Mutational analysis of a nanobody designed against a calcium-binding protein from Endozoicomonadaceae

Target sequence, possibly one domain of the protein: MDIQHQPSMQNLIEDEIVVDCYDSEEVVSGWYHWLYDQMKFPFTARCIHETRGSLLRVDETVTVTDMGDMDECDAGMRVLIEWKDRTCSVPLEQLVYEGEDKNTQQAIKVWNYWMQQGYSF

Starting nanobody (VHH), 119 residues: QVQLVESGGGLVQAGGSLRLSCGASGTTSGILAMGWYRQASGKQRELVASIFNSGRTHYADSVKGRFTISRDNAKNTVYLQMNSLKPEDTAVYYCKALRFYGGKVYDYWGQGTQVTVSS

Here is the predicted structure of the unmutated complex.
């Protein structure tokens, strides 16, 4: 599926999320803090794909409780989940949010837009 | 593997102008921003100017109003127009690119070009 440029999301990323970020560590920090401010924890999410380093399987539902540690986010944002009475770190991109909080909806949508922009160019 | 090549440096009298160019080649998809840093002898490398893919720019306070960064959107090339040059602008100028690939941001550097401003 081709990912099309979406100017409103691109402007949001460049004007708010990574504004004044001039190296790779500043970009990671920009995303981390923006996502943390936008998402309303806790929220319910569902796994949409499997990956190494995560025990989640497709269609499992989890409660997302917090951001992961920032030093673990350099190759993608991670979040903390409550799963079977344990806390685990998983990639945010592994999850879909189907709830009603609009800021959380937008945050995850913008994050996934960003992740897809880096794959084919 | 992004390769950055700077050009346009040289010797100029105070008050003069120079235009630096930086061309990016190789795997240039995903470049988010390009910019210029400089390093004077015995000093740490410092940001001079940066331009994002959107055209949004940033300048160090010491160069605002004198330097202009611009980009050729079709070519992944950036330029630094340097006007009203001062001896304290003497430095090696380095091009830098930020590239997003595979969910990670990478920093790439050019080899540098010398700018010398004489009194």
């Amino acid at each position: 599926m081709d990912i099309q440029h979406q100017p409103s999301m691109q402007n949001l990323i460049e004007d708010e999320i990574v504004v004044d970020c001039y190296d790779s560590e500043e970009v990671v920090s920009g995303w981390y803090h923006w996502l943390y401010d936008q998402m309303k924890f806790p929220f319910t999410a569902r796994c949409i794909h499997e990956t190494r380093g995560s025990l989640l399987r497709v269609d499992e539902t989890v409660t997302v409780t917090d951001m992961g540690d920032m030093d673990e986010c350099d190759a993608g944002m991670r979040v903390l989940i409550e799963w079977k009475d344990r806390t685990c770190s998983v990639p945010l991109e592994q999850l879909v949010y189907e709830g009603e909080d609009k800021n959380t909806q937008q945050a995850i949508k913008v994050w996934n837009y960003w992740m897809q922009q880096g794959y084919s160019f | 593997q992004v390769q950055l090549v700077e050009s346009g440096g040289g010797l100029v009298q105070a008050g003069g102008s120079l235009r630096l160019s930086c061309g990016a080649s190789g795997t240039t998809s995903g470049i988010l921003a390009m910019g210029w840093y400089r390093q004077a002898s015995g000093k740490q490398r410092e940001l001079v100017a940066s331009i994002f893919n959107s055209g949004r720019t940033h300048y160090a306070d010491s160069v605002k109003g004198r330097f202009t960064i611009s980009r050729d959107n079709a070519k992944n090339t950036v330029y630094l127009q340097m006007n009203s040059l001062k001896p304290e602008d003497t430095a090696v100028y380095y091009c830098k690119a930020l590239r997003f690939y595979g969910g990670k941001v990478y920093d790439y550097w050019g080899q540098g070009t010398q700018v010398t401003v004489s009194s």

The target site combined an acidic helical stretch around Glu14 and Asp15, a loop bearing Tyr22 and Asp23, a helix running through Ser24, Val27 and Val28, and an aromatic region from helical Trp114 to loop residues Tyr119 and Phe121. Residues were numbered sequentially along each chain, without an antibody numbering scheme. All structures and binding effects were model predictions and may differ from what experiments would show.

In the starting design, nanobody residues Tyr37, Leu47, Ser50, His58, Lys96 and Leu98 surrounded target Tyr22. CDR2 reached the target's acidic stretch, while CDR1 and CDR3 met its Trp114. Each variant was built from and compared with the best design so far, termed the incumbent. All mutations were in the nanobody.

Ser29→Glu + Gly30→Ile + Leu32→His + Asp107→Ala scored far below the starting design and could not be placed reliably on the target. In CDR1, Ser29 and Gly30 had made little contact, but Leu32 had rested against target Trp114. In CDR3, Asp107 had hydrogen-bonded to both the backbone and side chain of target Ser24, which an alanine side chain cannot do. That loss was a plausible cause, although no mutation was isolated.

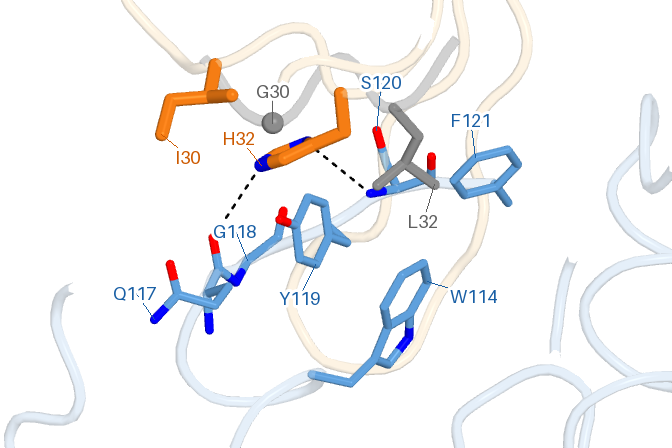
Leu32→His and Gly30→Ile near target Trp114, Tyr119 and Phe121, with old side chains gray, new ones orange and target residues blue. These views use one predicted model apiece and draw its polar contacts as dashes; the text goes by what most predictions agree on, which may be fewer bonds.

Leu32→Ile + Ser50→Asp + Ser54→Asp + Asp107→Trp was predicted to destabilize the complex severely, leaving its geometry uncertain. In CDR2, Ser50 had adjoined target Tyr22 and Ser54 had hydrogen-bonded to target Glu14. The new carboxylates may have been repelled by this acidic surface. Tryptophan also replaced the compact Ser24-binding group at position 107 with a bulky ring.

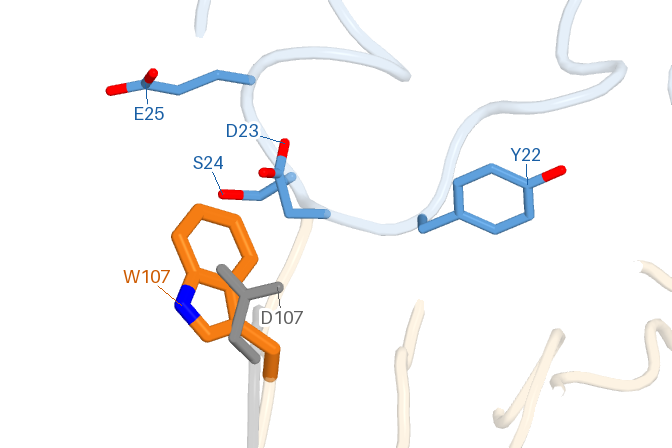
Asp107→Trp laid onto the earlier design's pose, beside target Tyr22, Asp23, Ser24 and Glu25.

Gly102→Asn, in CDR3, gave a predicted gain and became the incumbent. Glycine had made no persistent contact, and asparagine only grazed target Ala75, so the contacts did not explain the result. Replacing a flexible glycine may have restricted the loop's motion.

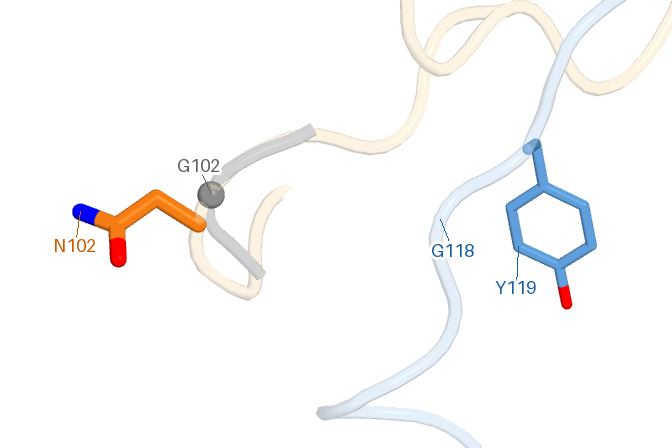
Gly102→Asn with target Gly118 and Tyr119.

Gly103→Glu was predicted to weaken binding sharply. The backbone of this CDR3 glycine had hydrogen-bonded to that of target Gly76, whereas the variant had no dependable binding mode. So close an approach may have left little room for a long side chain, especially a negative one facing an acidic protein.

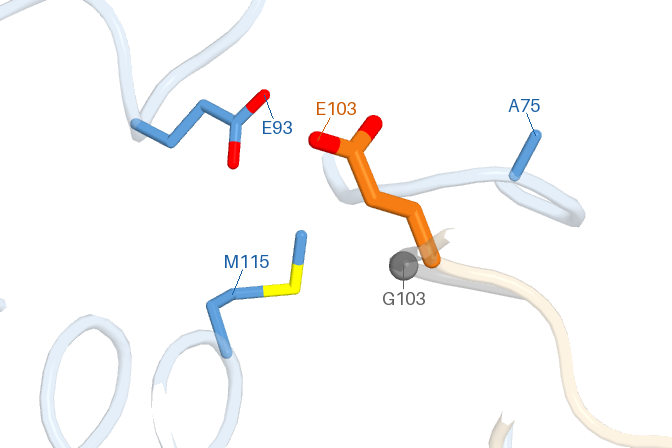
Gly103→Glu near target Ala75, Glu93 and Met115.

For Ile31→Met + Leu32→Ile + Leu98→Trp + Phe100→Pro, the predicted loss was large and the placement unresolved. All the replaced side chains had made hydrophobic contacts. Ile31 and Leu32 had met target Phe121 and Tyr119, respectively, Leu98 had lain against target Tyr22 and Asp23, and Phe100 had covered target Trp114, Met115 and Tyr119. Tryptophan may have crowded the Tyr22 loop, or proline may have distorted CDR3.

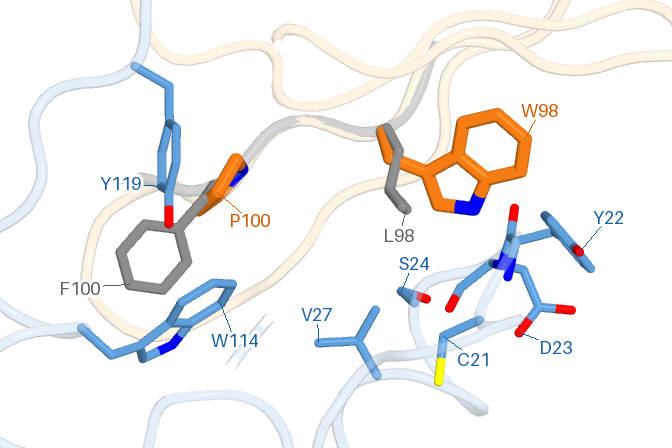
Leu98→Trp and Phe100→Pro laid onto the earlier design's pose, with target Tyr22, Asp23, Trp114 and Tyr119.

Ile51→Phe + Phe52→Tyr + Arg56→Phe + Leu98→Val scored far below the incumbent, with no well-defined complex. Arg56 of CDR2 had formed a salt bridge with target Asp15 and a hydrogen bond to the backbone of target Glu14, neither of which a phenyl ring can supply. Phe52 and Leu98 had both touched target Tyr22, while Ile51 had been peripheral. Removing the positive charge was one likely contributor.

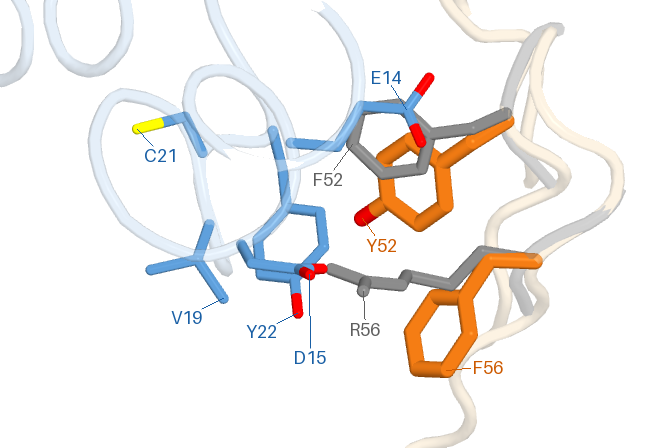
Phe52→Tyr and Arg56→Phe laid onto the earlier design's pose, near target Glu14, Asp15 and Tyr22.

Phe100→Val was predicted to strengthen binding and was carried forward with Asn102. Of the target residues that phenylalanine had touched, valine kept Trp114 and gave up Met115 and Tyr119. Nanobody Lys104 also lost its salt bridge to target Asp74. In exchange, Leu32 and Phe52 came against target Glu14, and Ser54 added a backbone hydrogen bond to it. The smaller CDR3 side chain apparently let the other loops settle closer to that helix.

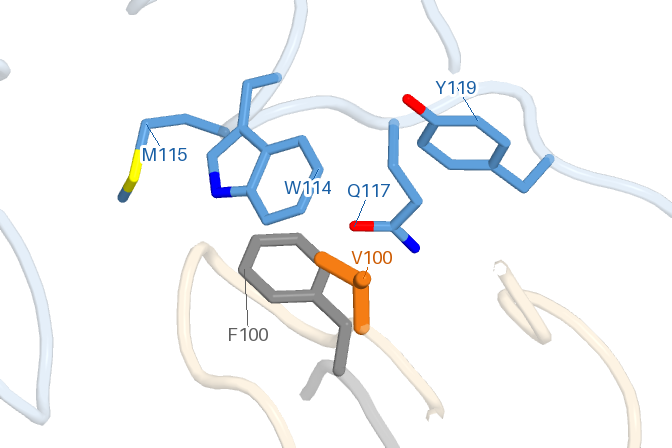
Phe100→Val with target Trp114, Met115, Gln117 and Tyr119.

Leu98→Ile was predicted to diminish binding greatly, and the model could no longer position the nanobody with confidence. Leucine had fitted against target Tyr22 and Asp23. Isoleucine is the same size but branches nearer the backbone, suggesting that shape mattered here in this sequence background.

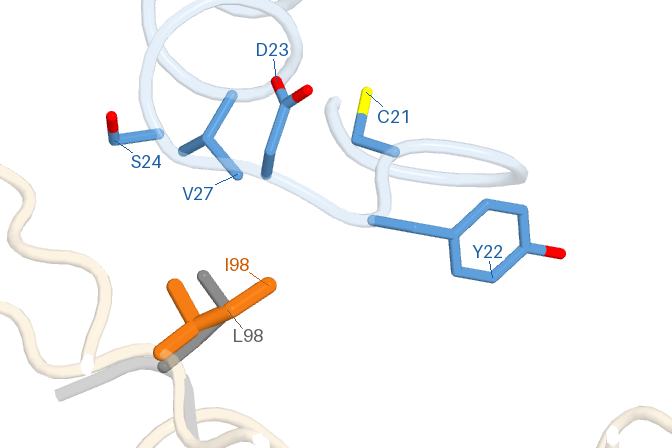
Leu98→Ile beside target Tyr22, Asp23, Ser24 and Val27.

A large predicted loss followed Ser29→Gly + Ile31→Leu + Leu32→Tyr + Leu98→Pro, again without a reliable placement. Ser29 had only brushed the target and Ile31 had touched its Phe121, but Leu32 now lay among target Glu14, Trp114 and Tyr119, where tyrosine may have been too large. Proline at 98 would also remove a backbone hydrogen-bond donor next to the target's Tyr22 loop.

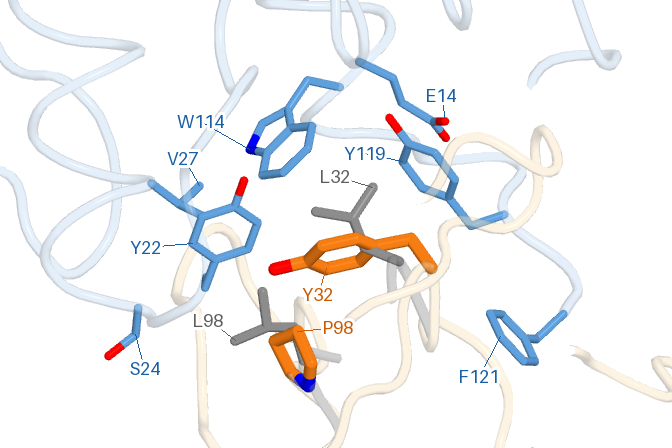
Leu32→Tyr and Leu98→Pro laid onto the earlier design's pose, with target Glu14, Tyr22, Trp114 and Tyr119.

Asn53→Ala + Ser54→Asn + Leu98→Ile + Val105→Pro was predicted to stabilize the complex substantially, and all four mutations entered the incumbent. In CDR2, position 53 exchanged contact with target Tyr119 for contact with Phe121 and a backbone hydrogen bond to Glu14. Asn54 kept serine's backbone bond to target Glu14 and reached further, hydrogen-bonding to target Asn11 and Asp15. Its neutral amide can donate to carboxylates without repelling them. Neighboring Arg56 added bonds to the target backbone at Glu14 and Val19.

In CDR3, Pro105 kept valine's contacts with target Ser24 and Val27 and traded Trp114 for Val28. Ile98 met the same target residues as leucine had. Because Leu98→Ile alone had scored far lower, its effect evidently depended on the accompanying mutations, and none could be credited individually.

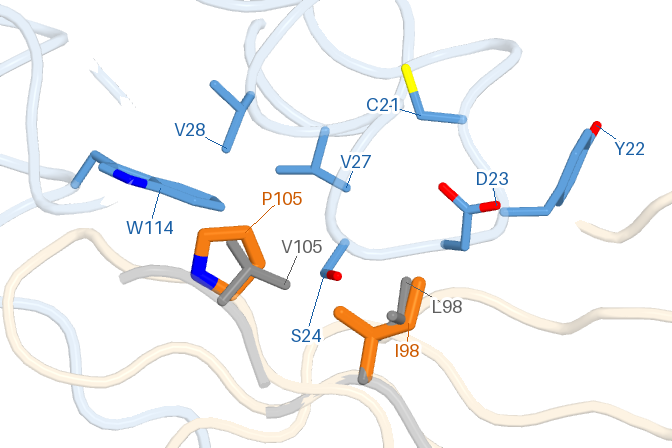
Leu98→Ile and Val105→Pro with target Tyr22, Asp23, Ser24, Val27 and Val28.

Met34→Val, in CDR1, scored below the incumbent. Both side chains touched target Phe121, but Leu32 and Phe52 left target Glu14, and framework Tyr37 lost its bond to the backbone of target Tyr22. New contacts from Phe52 to target Asp20 and from Asn73 to target Phe121 suggested that the shorter side chain had shifted the binding geometry.

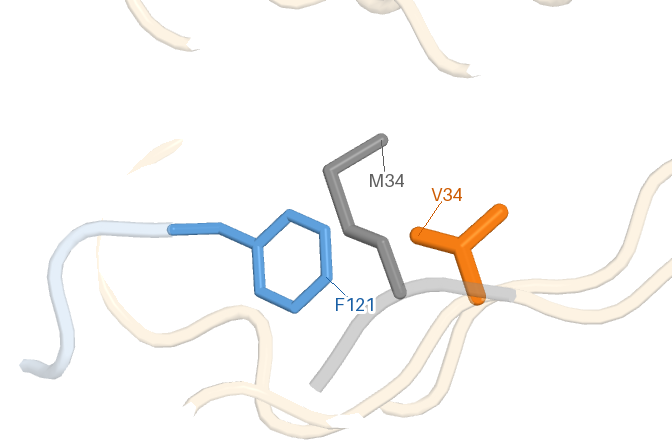
Met34→Val beside target Phe121.

Ile51→Phe, tested alone, was predicted to weaken binding. Isoleucine had skimmed target Phe121, and phenylalanine made no lasting contact. Phe52 and Arg56 engaged target Asp20, the latter through a salt bridge, but the same Glu14 contacts and Tyr37 bond disappeared as with Val34. The larger ring probably acted indirectly, by displacing CDR2.

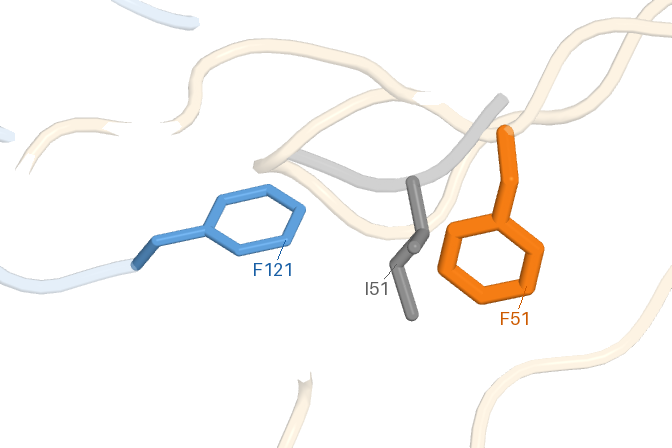
Ile51→Phe near target Phe121.

Ser29→Phe + Met34→Val + Asn54→Ser + Asn102→Gly produced a predicted loss. Phe29 gained contact with target Gly118, Val34 still met target Phe121, and Gly102 remained marginal. Ser54 bonded to target Glu14 but no longer reached Asn11 or Asp15. Ala53 also lost its bond to target Glu14, and Phe52 left target Tyr22. The thinner polar network may have contributed, but Val34 and Gly102 had each already been disfavored in single comparisons.

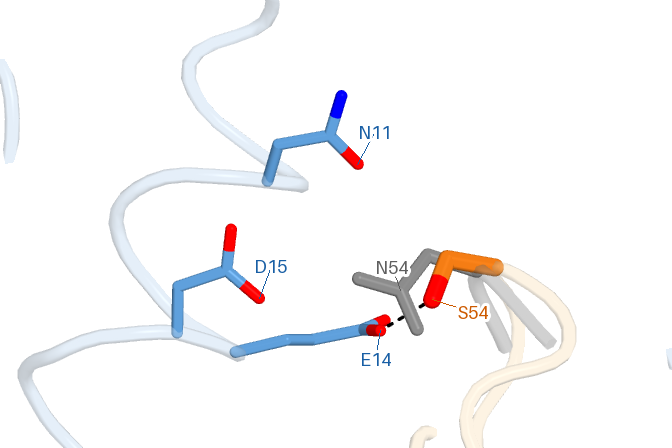
Asn54→Ser with target Asn11, Glu14 and Asp15.

Thr28→Phe + Ser29→Asn + Asn102→Leu + Gly103→Ala was predicted to destabilize the complex markedly. The CDR1 mutations altered no contacts, and Leu102 lost asparagine's faint contacts with target Ala75 and Met115. Ala103 retained the backbone bond that glycine now made to target Trp114 and also touched target Met115. These small differences did not account for so large a loss, though the result was consistent with a CDR3 conformation that favored glycine at 103.

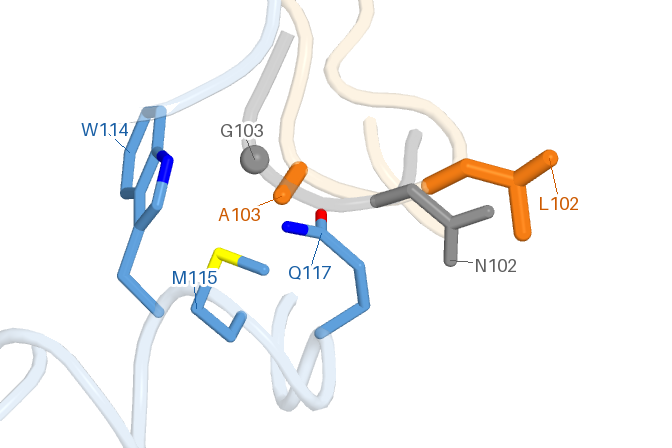
Gly103→Ala and Asn102→Leu near target Trp114, Met115 and Gln117.

Leu32→Phe scored far below the incumbent. The ring kept contact with target Tyr119 and reached Val18, but lost Glu14 and Trp114. CDR2 loosened too, as Phe52 and Ala53 lost interactions with target Glu14 and Asn54 lost its bond to target Asn11. Every replacement of Leu32, including the similarly sized isoleucine, had occurred in a much poorer variant, although only phenylalanine was tested alone. The site appeared to favor leucine's particular shape.

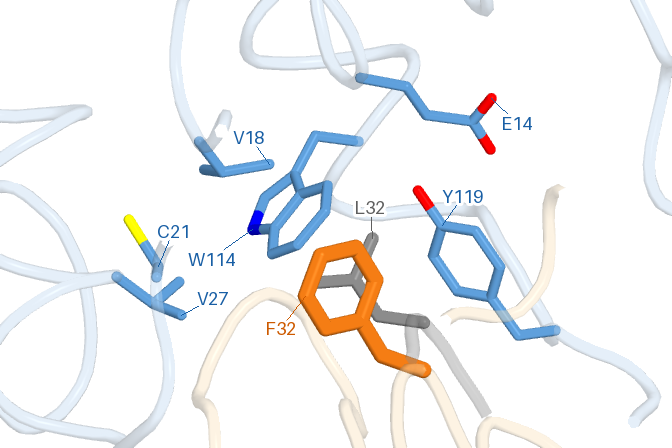
Leu32→Phe among target Glu14, Val18, Trp114 and Tyr119.

Ile31→Trp left predicted binding essentially unchanged and was not retained. Tryptophan gave up isoleucine's contact with target Phe121. Arg56 moved against target Asp15 but lost its bond to Val19, while Tyr37 and Phe52 lost interactions with target Tyr22. Those interactions were therefore apparently not indispensable.

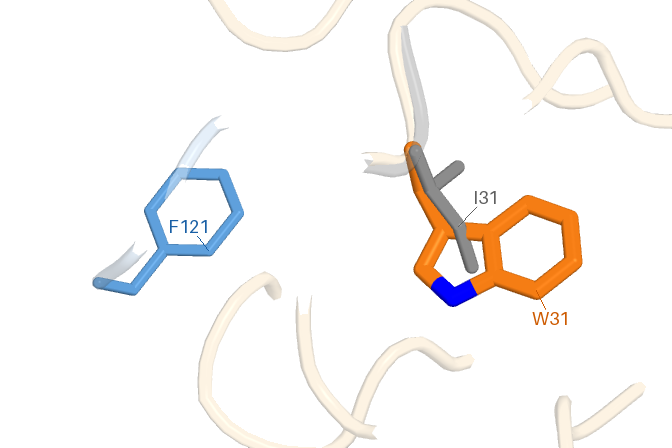
Ile31→Trp near target Phe121.

Val100→Tyr was predicted to diminish binding sharply. Tyrosine kept contact with target Trp114, added Gln117 and Tyr119, and hydrogen-bonded to the Gln117 backbone. However, CDR2 lost the same interactions with target Glu14 and Asn11 as it had with Phe32. Together with Phe100→Val, this suggested that an aromatic ring here gained local contacts at the expense of the fit along the acidic helix.

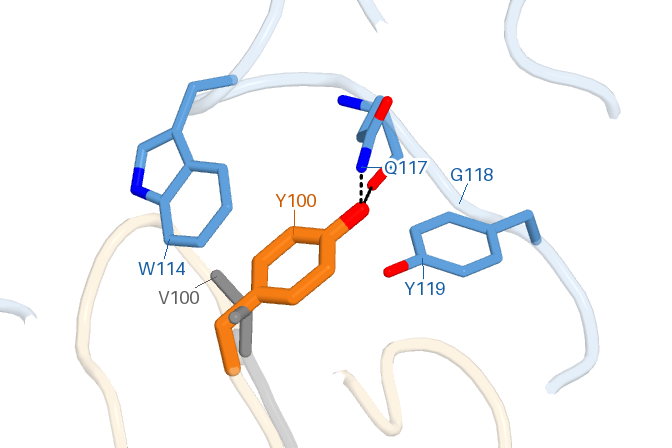
Val100→Tyr with target Trp114, Gln117, Gly118 and Tyr119.

The best design overall carried Asn53→Ala + Ser54→Asn + Leu98→Ile + Phe100→Val + Gly102→Asn + Val105→Pro. It scored far above the starting design, and its interface was modelled with confidence.

Final sequence: QVQLVESGGGLVQAGGSLRLSCGASGTTSGILAMGWYRQASGKQRELVASIFANGRTHYADSVKGRFTISRDNAKNTVYLQMNSLKPEDTAVYYCKAIRVYNGKPYDYWGQGTQVTVSS

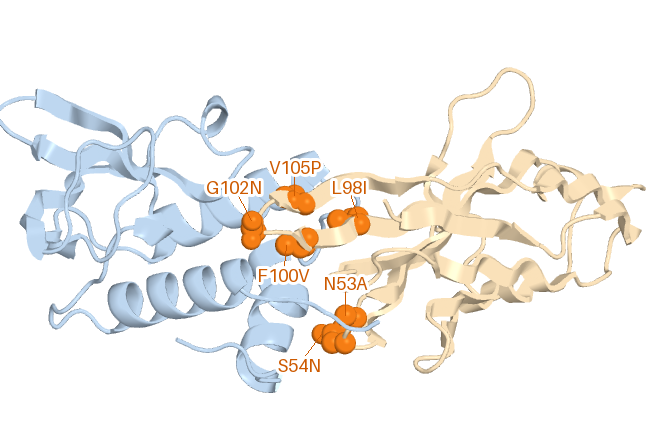
The final complex, with the target pale blue, the nanobody pale orange and side chains that differ from the start shown as orange spheres.

Overall, the predictions favored a binder that held the target's acidic helix and Tyr22 loop together. CDR2 served the helix with small Ala53, a neutral hydrogen-bond donor in Asn54 and a positive charge in Arg56. Tyr37, Leu47, Ser50, Phe52, His58, Lys96 and Ile98 enclosed target Tyr22, while Asp107 bonded to target Ser24 and Pro105 lay along the adjoining valines. Ile98 was favored only in combination with Ala53, Asn54 and Pro105. The target's aromatic region suited aliphatic partners, with Leu32 and Val100 at Trp114 and Met34 at Phe121, and CDR3 fared best with Asn102 and Gly103.

The predictions disfavored aromatic rings at nanobody positions 32, 51 and 100, valine at 34 and glutamate at 103. On the weaker evidence of combined mutations, they also disfavored acidic residues in CDR2 and replacement of Arg56 or Asp107. Extra local contacts brought no predicted benefit when they came with a looser fit around target Glu14.